The binder, an antibody Fv, covers a patch of helices and loops on the penicillinase repressor of Bombilactobacillus, where polar and acidic side chains lie among nonpolar ones. All structures and binding changes here are a model's predictions, and none comes from a laboratory measurement.

Target: MKRLTRRETDIMHVLWNATEALSARDIAQANPEISQNTIQSLIKKLLDENFIKVDGFKSTGTIYTRKFVPNISEQEYFFTTVSKKSFQKYLTAFITDNNNARELQDLKTKVNKRLKELQ

Starting design: VH: DVQLVESGGGLVQPGGSRKLSCAASGFTFSKYAMHWVRQAPEMGLEWVAYIFYIGGLAYYGDTVKGRFTISRDNPKNTLFLQMTSLRSEDTAMYYCARNLQILFFTVRAMAYWGQGTSVTVSS VL: NIMLTQSPSSLAVSAGERVTMSCKSTQSLLESLSNINYLAWYQQKPGQSPKLLIYWADIRASGVPDRFTGSGSGTDFTLTINSVQPEDLAVYYCHQSYRGYTFGGGTKLEIK

In silico complex, binder last:
């Protein structure tokens, strides 16, 4: 999966934090340091790379404006782009500091199920 | 330590205006979206407004839309709520709140709250 | 708009008892892309600001005792206090952040 640029990441964070589909105008309002033309170009790139998709339209009289939603979750992007070493450190700390035996047993069950599927 | 301190409440007449402030410290303010939440005397919590961490994109509850404006001054680590056309039903304790974040994930849940500032709308 | 209905509106129990309270949503709070339920639980003790207890339906916030357990998915959610303590006297609110932001009406818990 492609690593996003800083500006692309800023747009995705707006969309991941939004509780509704956003138009290009909404996205521009959340990123005032980025010109409207640059916003349009970045949205096109994110669409072409399947990071976002169209989900509805906004009518402003005779003009329909597209609305966008993420096509990948923040969690999925993190797990596919973070280094394996960094993720293993986080996972190790989570397990080591976890005092909930039921939660640890649930994790063990899921790992064993996946290992069986790979056999 | 994360701290949020509201101010600017007080007594105001119906139809009047008031601007609330929330001073933030202990975190990088410009990286977090912020909320206002209110609670009328002996009533439940009501979400009021939300502002994205950069820029002016904002959302409002139906009861305040068109009358209230949320804004922020990131260099000064301050959140604002401009209230206009105040009504008696706007009488409440007003809290500012910040979302929880875990690693890279923004959790849309309000982990940090101020102590609140009281607004009373009365003749 | 998503509405949340909490029940019961109030209850009183003795310390050490198990308490269960309900939050029902008019729409599913489960985001299919992430498989996350955008439902949180807050505790508000008398005279205090709200405190986050549970997020994503079933994850305890830092510093929240193990006796607090969130469960449920979609439209039906439950907060359970396994052995109520005197300091748990509070109003409990559910809150959704899937589409907009909405609080439930609250459940008042009293300890006899």
């Amino acid at each position: 999966m492609k690593r996003l640029t800083r500006r692309e990441t800023d747009i995705m964070h707006v969309l991941w934090n939004a509780t509704e589909a956003l138009s290009a105008r909404d996205i521009a309002q959340a990123n005032p340091e980025i010109s409207q033309n640059t916003i349009q170009s970045l949205i096109k790139k994110l669409l072409d790379e399947n990071f976002i998709k169209v989900d509805g339209f906004k009518s402003t009289g005779t003009i329909y404006t597209r609305k966008f939603v993420p096509n990948i979750s923040e969690q999925e992007y993190f797990f596919t782009t973070v280094s394996k070493k960094s993720f293993q450190k986080y996972l190790t700390a989570f397990i080591t500091d976890n005092n909930n035996a039921r939660e640890l047993q649930d994790l063990k069950t899921k790992v064993n199920k996946r290992l069986k599927e790979l056999q | 330590d994360v701290q949020l301190v509201e101010s600017g409440g007080g007594l105001v007449q119906p139809g009047g205006s008031r601007k609330l402030s929330c001073a933030a410290s202990g975190f990088t303010f410009s990286k977090y979206a912020m909320h206002w939440v209110r609670q009328a005397p002996e009533m439940g919590l009501e979400w009021v407004a939300y502002i994205f961490y950069i820029g002016g994109l904002a959302y409002y509850g139906d009861t305040v839309k068109g009358r209230f404006t949320i804004s922020r001054d990131n260099p000064k680590n301050t959140l604002f709520l401009q209230m206009t056309s105040l009504r008696s039903e706007d009488t409440a304790m007003y809290y500012c709140a910040r979302n929880l974040q875990i690693l890279f994930f923004t959790v849309r849940a309000m982990a940090y709250w101020g102590q609140g500032t009281s607004v009373t709308v009365s003749s | 708009n998503i509405m949340l209905t909490q029940s019961p509106s109030s209850l009183a129990v003795s310390a050490g008892e198990r308490v269960t309270m309900s939050c029902k949503s008019t729409q599913s709070l489960l985001e299919s892309l992430s498989n996350i339920n955008y439902l949180a639980w807050y505790q508000q003790k008398p005279g205090q600001s709200p405190k986050l207890l549970i997020y994503w339906a079933d994850i305890r916030a830092s510093g929240v005792p193990d006796r607090f357990t969130g469960s449920g998915s979609g439209t039906d959610f439950t907060l359970t206090i396994n052995s109520v303590q005197p300091e748990d006297l509070a109003v409990y609110y559910c809150h959704q952040s899937y589409r907009g932001y909405t609080f439930g009406g609250g459940t008042k818990l009293e300890i006899k």

Binder residues are marked VH or VL, and unmarked residues belong to the target. Numbering runs sequentially along each chain, without an antibody numbering scheme. The starting design is the first working design.

What happens with methionine in place of VH Tyr53, serine in place of VH Gly55, asparagine in place of VH Gly56 and tyrosine in place of VL Leu33? The modelled interface deteriorates, and the swaps are dropped. VH Ser55 settles against Ala30, but VL Tyr33 misses Asn71, whereas leucine covers the whole stretch from Pro70 to Ser73. A ring may fit that stretch less well.

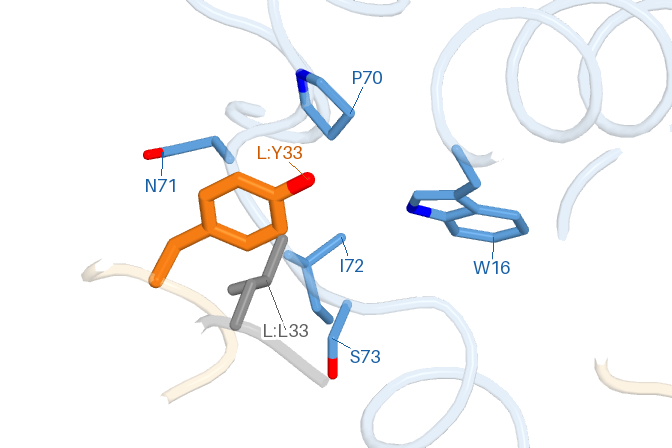
Tyrosine (orange) in place of VL Leu33 (gray), with target Trp16 and Pro70 to Ser73 in blue. Each close-up shows one of several predicted models, with close polar atoms joined by dashes; the discussion ignores those that don't recur across predictions.

What about alanine in place of VH Ile54 and phenylalanine in place of VH Leu103? The modelled interface improves, and both swaps are kept. Alanine still rests on Pro32, while phenylalanine reaches Leu91 from a position where leucine has no steady partner. The added nonpolar contact is a plausible cause, though VH Leu57 also gains Leu22.

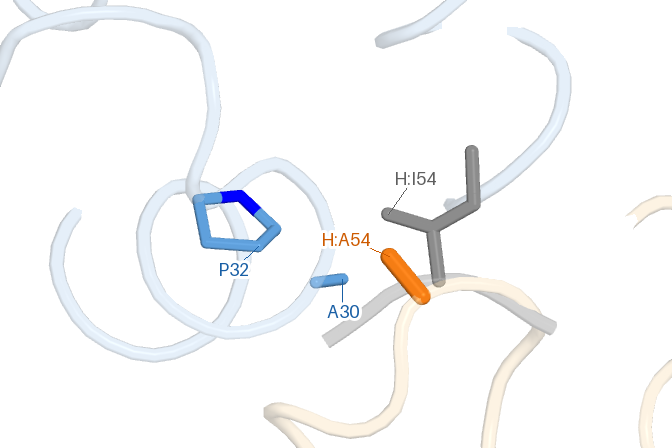
Alanine in place of VH Ile54 near Ala30 and Pro32, with the old binder overlaid on the new pose.

How does a design fare with lysine in place of both VH Gly26 and VL Ser62, threonine in place of VL Ser97 and serine in place of VL Arg99? The modelled interface hardly changes, so the working design stands. The replaced residues at most graze the target, which may explain why losing VL Ser62's faint contact with Arg102 and Asp106 matters little.

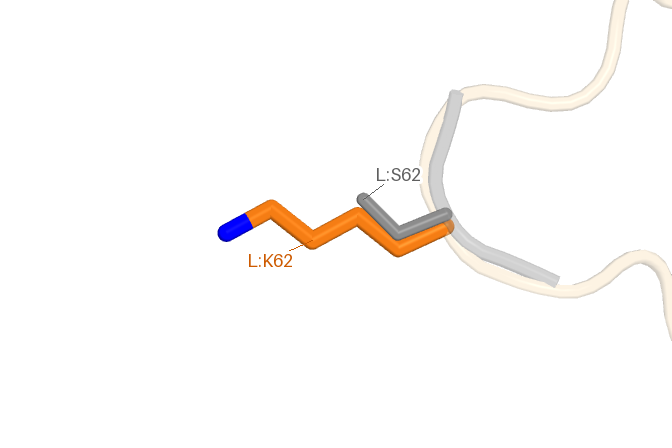
Lysine in place of VL Ser62, with the old binder overlaid on the new pose.

What follows from methionine in place of VH Gly56, tyrosine in place of VH Arg98, threonine in place of VH Phe105 and asparagine in place of VL Gly100? The modelled interface deteriorates sharply, and nothing is kept. VH Phe105, in CDR-H3, spans Glu74, Gln75 and Phe78, but the small threonine reaches only Glu74. That lost coverage probably contributes. In addition, VH Phe104 leaves Tyr90, and VL Arg60 nears the like-charged Arg102.

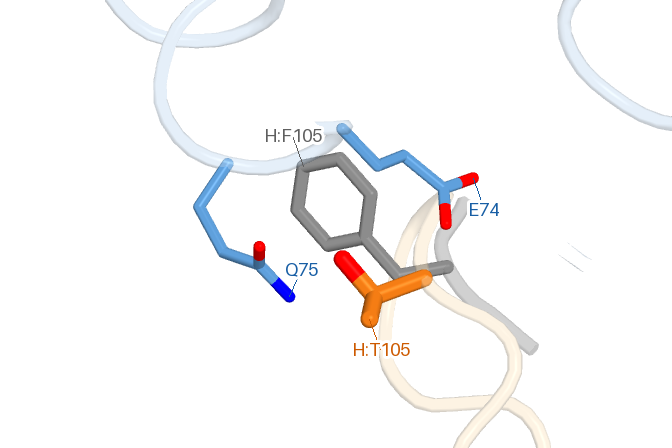
Threonine in place of VH Phe105 near Glu74 and Gln75, with the old binder overlaid on the new pose.

And valine in place of VH Ala33, with asparagine in place of VL Ser97? This pair improves the modelled interface and joins the working design. Their own contacts do not explain why: the VH position stays off the target, and the VL position still only brushes Thr19. The effect may be indirect, since VH Arg108 gains a hydrogen bond to the Trp16 backbone.

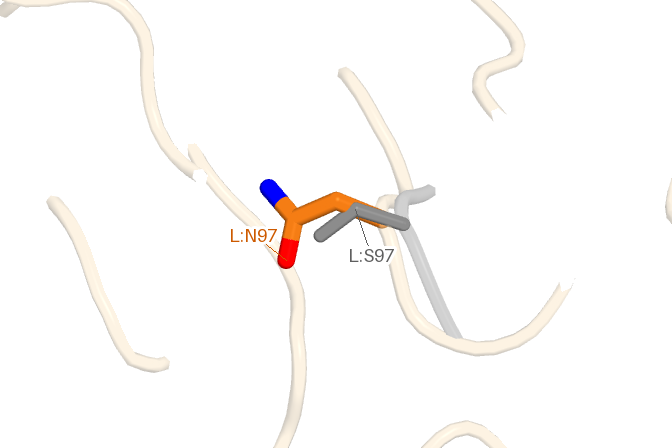
Asparagine in place of VL Ser97.

What comes of valine in place of VH Phe103 and serine in place of VH Arg108? The modelled interface deteriorates greatly, and both are discarded. In the working design, the phenylalanine lies against Phe94, while the arginine rests on Thr19 and hydrogen-bonds to the backbone of Trp16 and Ala18. The new design cannot be placed reliably, so its contacts are unknown, but the shorter side chains probably lack the reach for these roles.

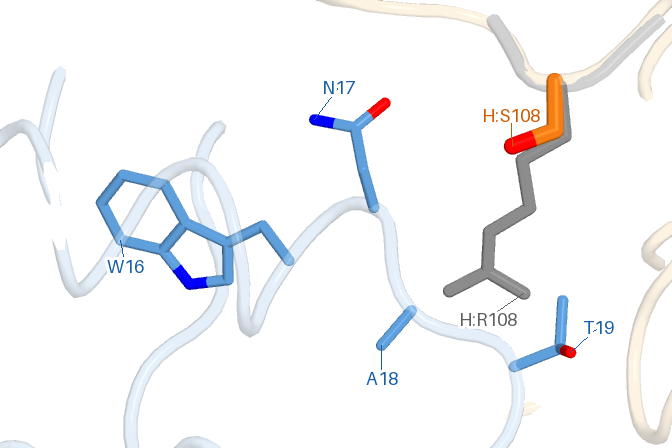
Serine in place of VH Arg108 near Trp16 to Thr19, with the variant overlaid on the earlier pose.

How do isoleucine in place of VH Phe52 and leucine in place of VL Asn97 fare? A large deterioration of the modelled interface rules them out. The phenylalanine ring covers Val14, Asn17 and Ala18, whereas isoleucine merely skims Ala30, and VH Thr106 also loses Asn17. The VL position brushes Thr19 either way, making the missing ring the likelier cause.

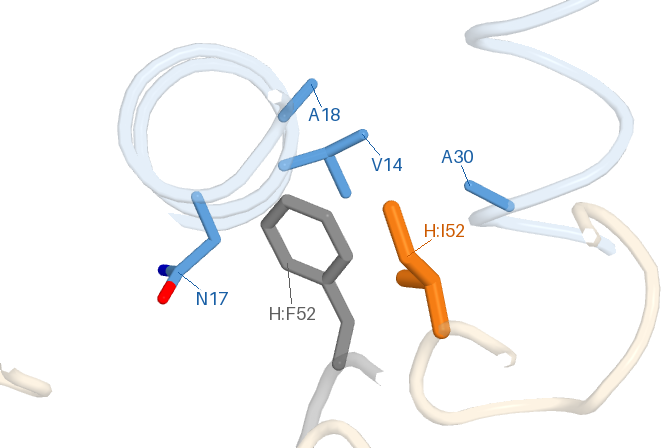
Isoleucine in place of VH Phe52, with Val14, Asn17, Ala18 and Ala30.

What happens with glutamine in place of VH Asn99, histidine in place of VH Leu100, aspartate in place of VL Ser34 and serine in place of VL Asp58? The modelled interface improves, and all are carried forward. Glutamine, a carbon longer than asparagine, makes a new hydrogen bond to Asn17, while the other swapped positions gain no contacts. Hydrogen bonds also appear between the VH Thr106 backbone and Glu74, and between VH Arg108 and the Asn17 backbone, and VL Ser62 meets Glu103. This richer polar network may explain the gain, though no swap is tested alone.

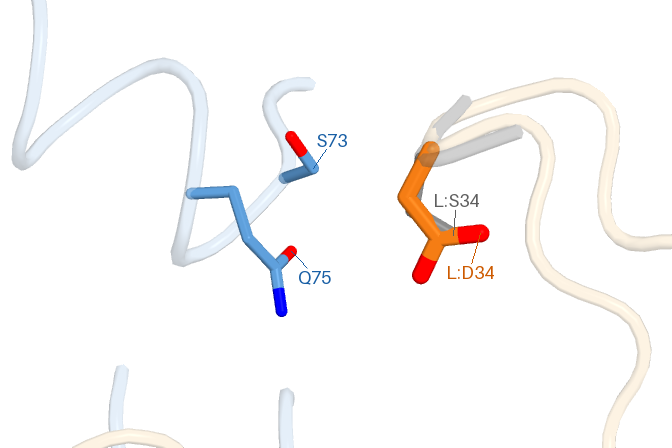
Aspartate in place of VL Ser34, beside Ser73 and Gln75.

What about lysine in place of VH Gln101 and glutamate in place of VL Ser32? The modelled interface holds roughly steady, and neither is adopted. Neither position has a lasting target contact before or after, so the new charges seem to find no partner.

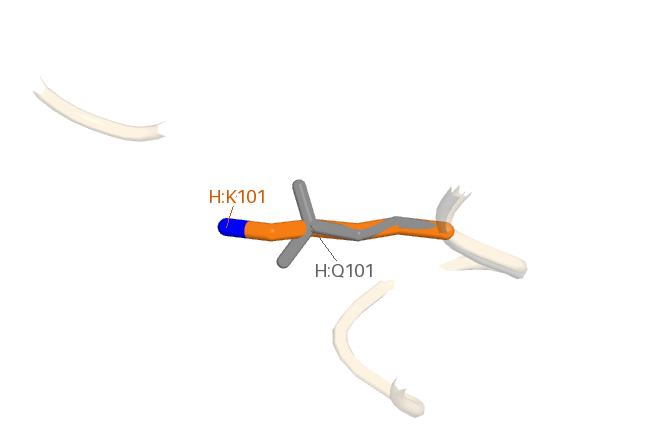
Lysine in place of VH Gln101, with the old binder overlaid on the new pose.

What if lysine in place of VH Gln101 comes with phenylalanine in place of VL Tyr101? The modelled interface is about the same, and the working design stays. Lysine again makes no steady contact. Either ring lies against Thr19, suggesting that the tyrosine hydroxyl is dispensable.

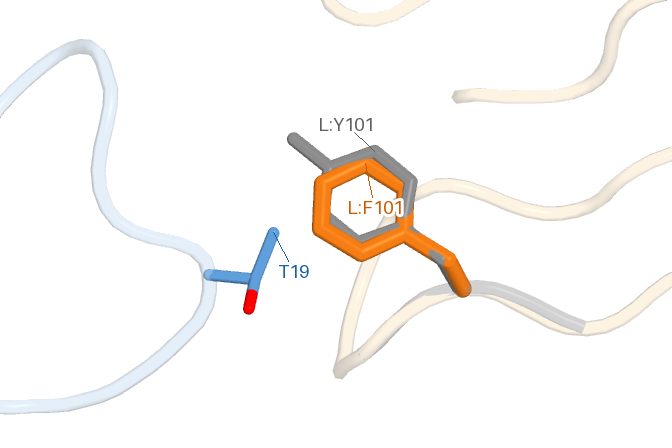
Phenylalanine in place of VL Tyr101 beside Thr19, with the old binder overlaid on the new pose.

What results from serine in place of VH Tyr53, glutamine in place of VL Leu33, tyrosine in place of VL Ser62 and threonine in place of VL Asn97? The modelled interface deteriorates steeply, and the design is set aside. VH Ser53 lacks tyrosine's hydrogen bond to Asn17, and VH Phe52 and VH Arg108 lose their hold on that residue too. VL Gln33 hydrogen-bonds to the backbone of Pro70 and Asn71 but gives up leucine's close fit against Pro70 and Ser73. VL Tyr62 trades hydrogen bonds with Asp106 and the Glu103 backbone for one with Asn100. The new bonds apparently cannot offset the losses.

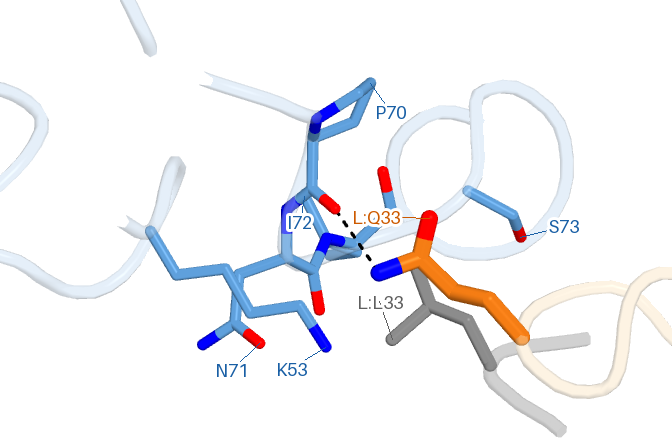
Glutamine in place of VL Leu33, with target Lys53 and Pro70 to Ser73.

And proline in place of VH Tyr53, with serine in place of VL Asn97? The modelled interface is essentially unchanged, and neither swap is kept. The VL position still grazes Thr19. Tyrosine's bond to Asn17 disappears, as do those from VH Arg108 to the Trp16 and Asn17 backbone, while VH Val33 comes against Asn17. These bonds therefore seem replaceable, perhaps because the valine compensates.

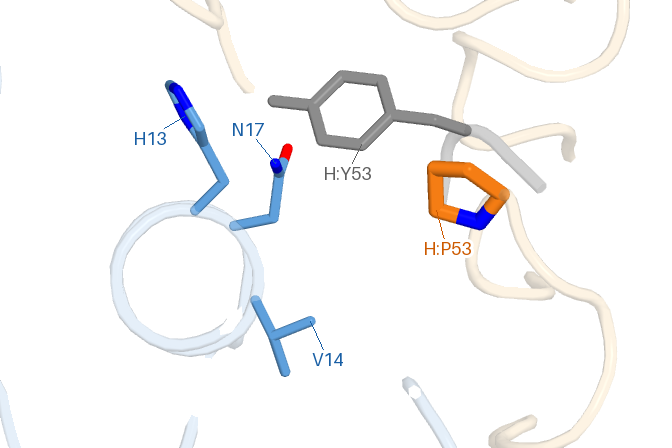
Proline in place of VH Tyr53, with His13, Val14 and Asn17.

What does phenylalanine do in place of both VH Tyr32 and VL Tyr101? It leaves the modelled interface much as it is, and the working design stands. The VH position has no steady contact with either ring, and the VL position keeps Thr19, so neither hydroxyl appears important.

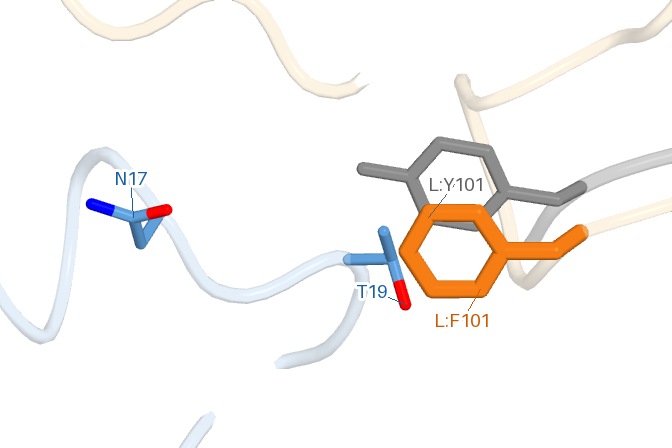
Phenylalanine in place of VL Tyr101, with Asn17 and Thr19.

How does leucine fare in place of both VH Phe52 and VL Ile36? The modelled interface deteriorates, and the swaps are dropped. VH Leu52 keeps Val14 but loses Asn17 and Ala18, while the VL position skims Gln75 as before. Like isoleucine, leucine seems unable to cover this surface as a flat ring does.

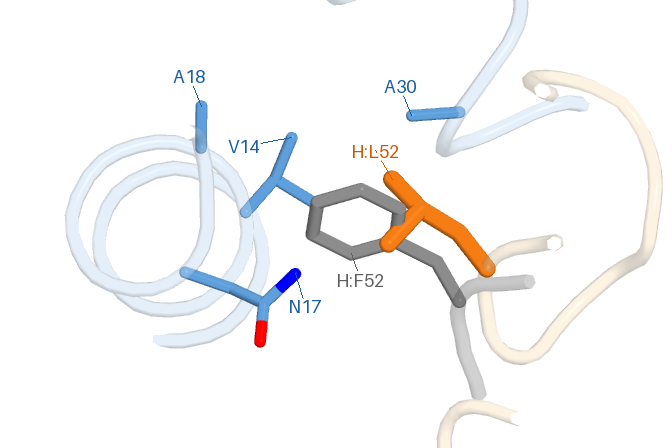
Leucine in place of VH Phe52, with Val14, Asn17, Ala18 and Ala30.

What about phenylalanine in place of both VH Leu57 and VL Leu33? The modelled interface deteriorates severely, and neither is retained. VH Phe57 keeps Asp26 and Ala30 and exchanges Gln29 for Leu22, while VL Phe33 meets the same residues as leucine. VH Arg108 loses its bond to the Asn17 backbone, but that loss is tolerated in another design. The contacts do not explain so large a decline.

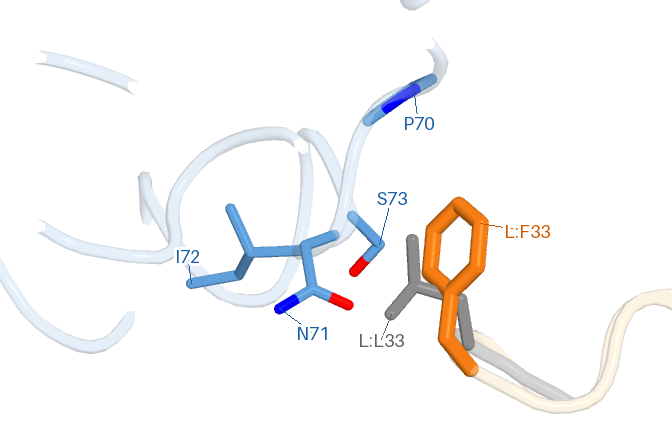
Phenylalanine in place of VL Leu33, along Pro70 to Ser73.

The best design overall is the current working design, whose modelled interface is confidently predicted and greatly improved over the start. It carries VH Val33, VH Ala54, VH Gln99, VH His100, VH Phe103, VL Asp34, VL Ser58 and VL Asn97.

Final design: VH: DVQLVESGGGLVQPGGSRKLSCAASGFTFSKYVMHWVRQAPEMGLEWVAYIFYAGGLAYYGDTVKGRFTISRDNPKNTLFLQMTSLRSEDTAMYYCARQHQIFFFTVRAMAYWGQGTSVTVSS VL: NIMLTQSPSSLAVSAGERVTMSCKSTQSLLESLDNINYLAWYQQKPGQSPKLLIYWASIRASGVPDRFTGSGSGTDFTLTINSVQPEDLAVYYCHQNYRGYTFGGGTKLEIK

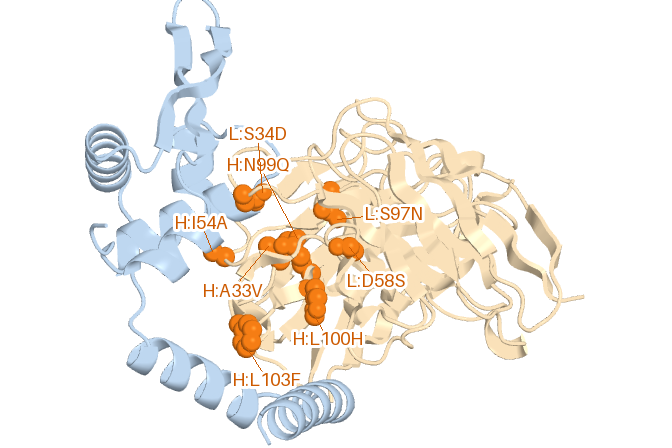
The final complex, with the target pale blue, the binder pale orange and the changed side chains as orange spheres.

Against this target, the predictions favor aromatic rings in CDR-H3 facing the nonpolar helical surface: VH Phe103 on Leu91 and Phe94, VH Phe104 on Phe78 and Tyr90, and VH Phe105 on Phe78, Phe79 and their polar neighbors. Around Asn17, they favor the ring of VH Phe52 together with long hydrogen-bonding side chains, VH Gln99 and VH Arg108. They also favor keeping VL Leu33 along Pro70 to Ser73 and, less certainly, VH Leu57 against Asp26, Gln29 and Ala30. The small VH Ala54 appears sufficient at Pro32, and tyrosine or phenylalanine serves at VL position 101.

The swaps to avoid, by these predictions, are aliphatic side chains in place of VH Phe52, small ones in place of VH Phe103, VH Phe105 or VH Arg108, and aromatic or polar ones in place of VL Leu33. Because every design combines swaps, each of these preferences remains an inference.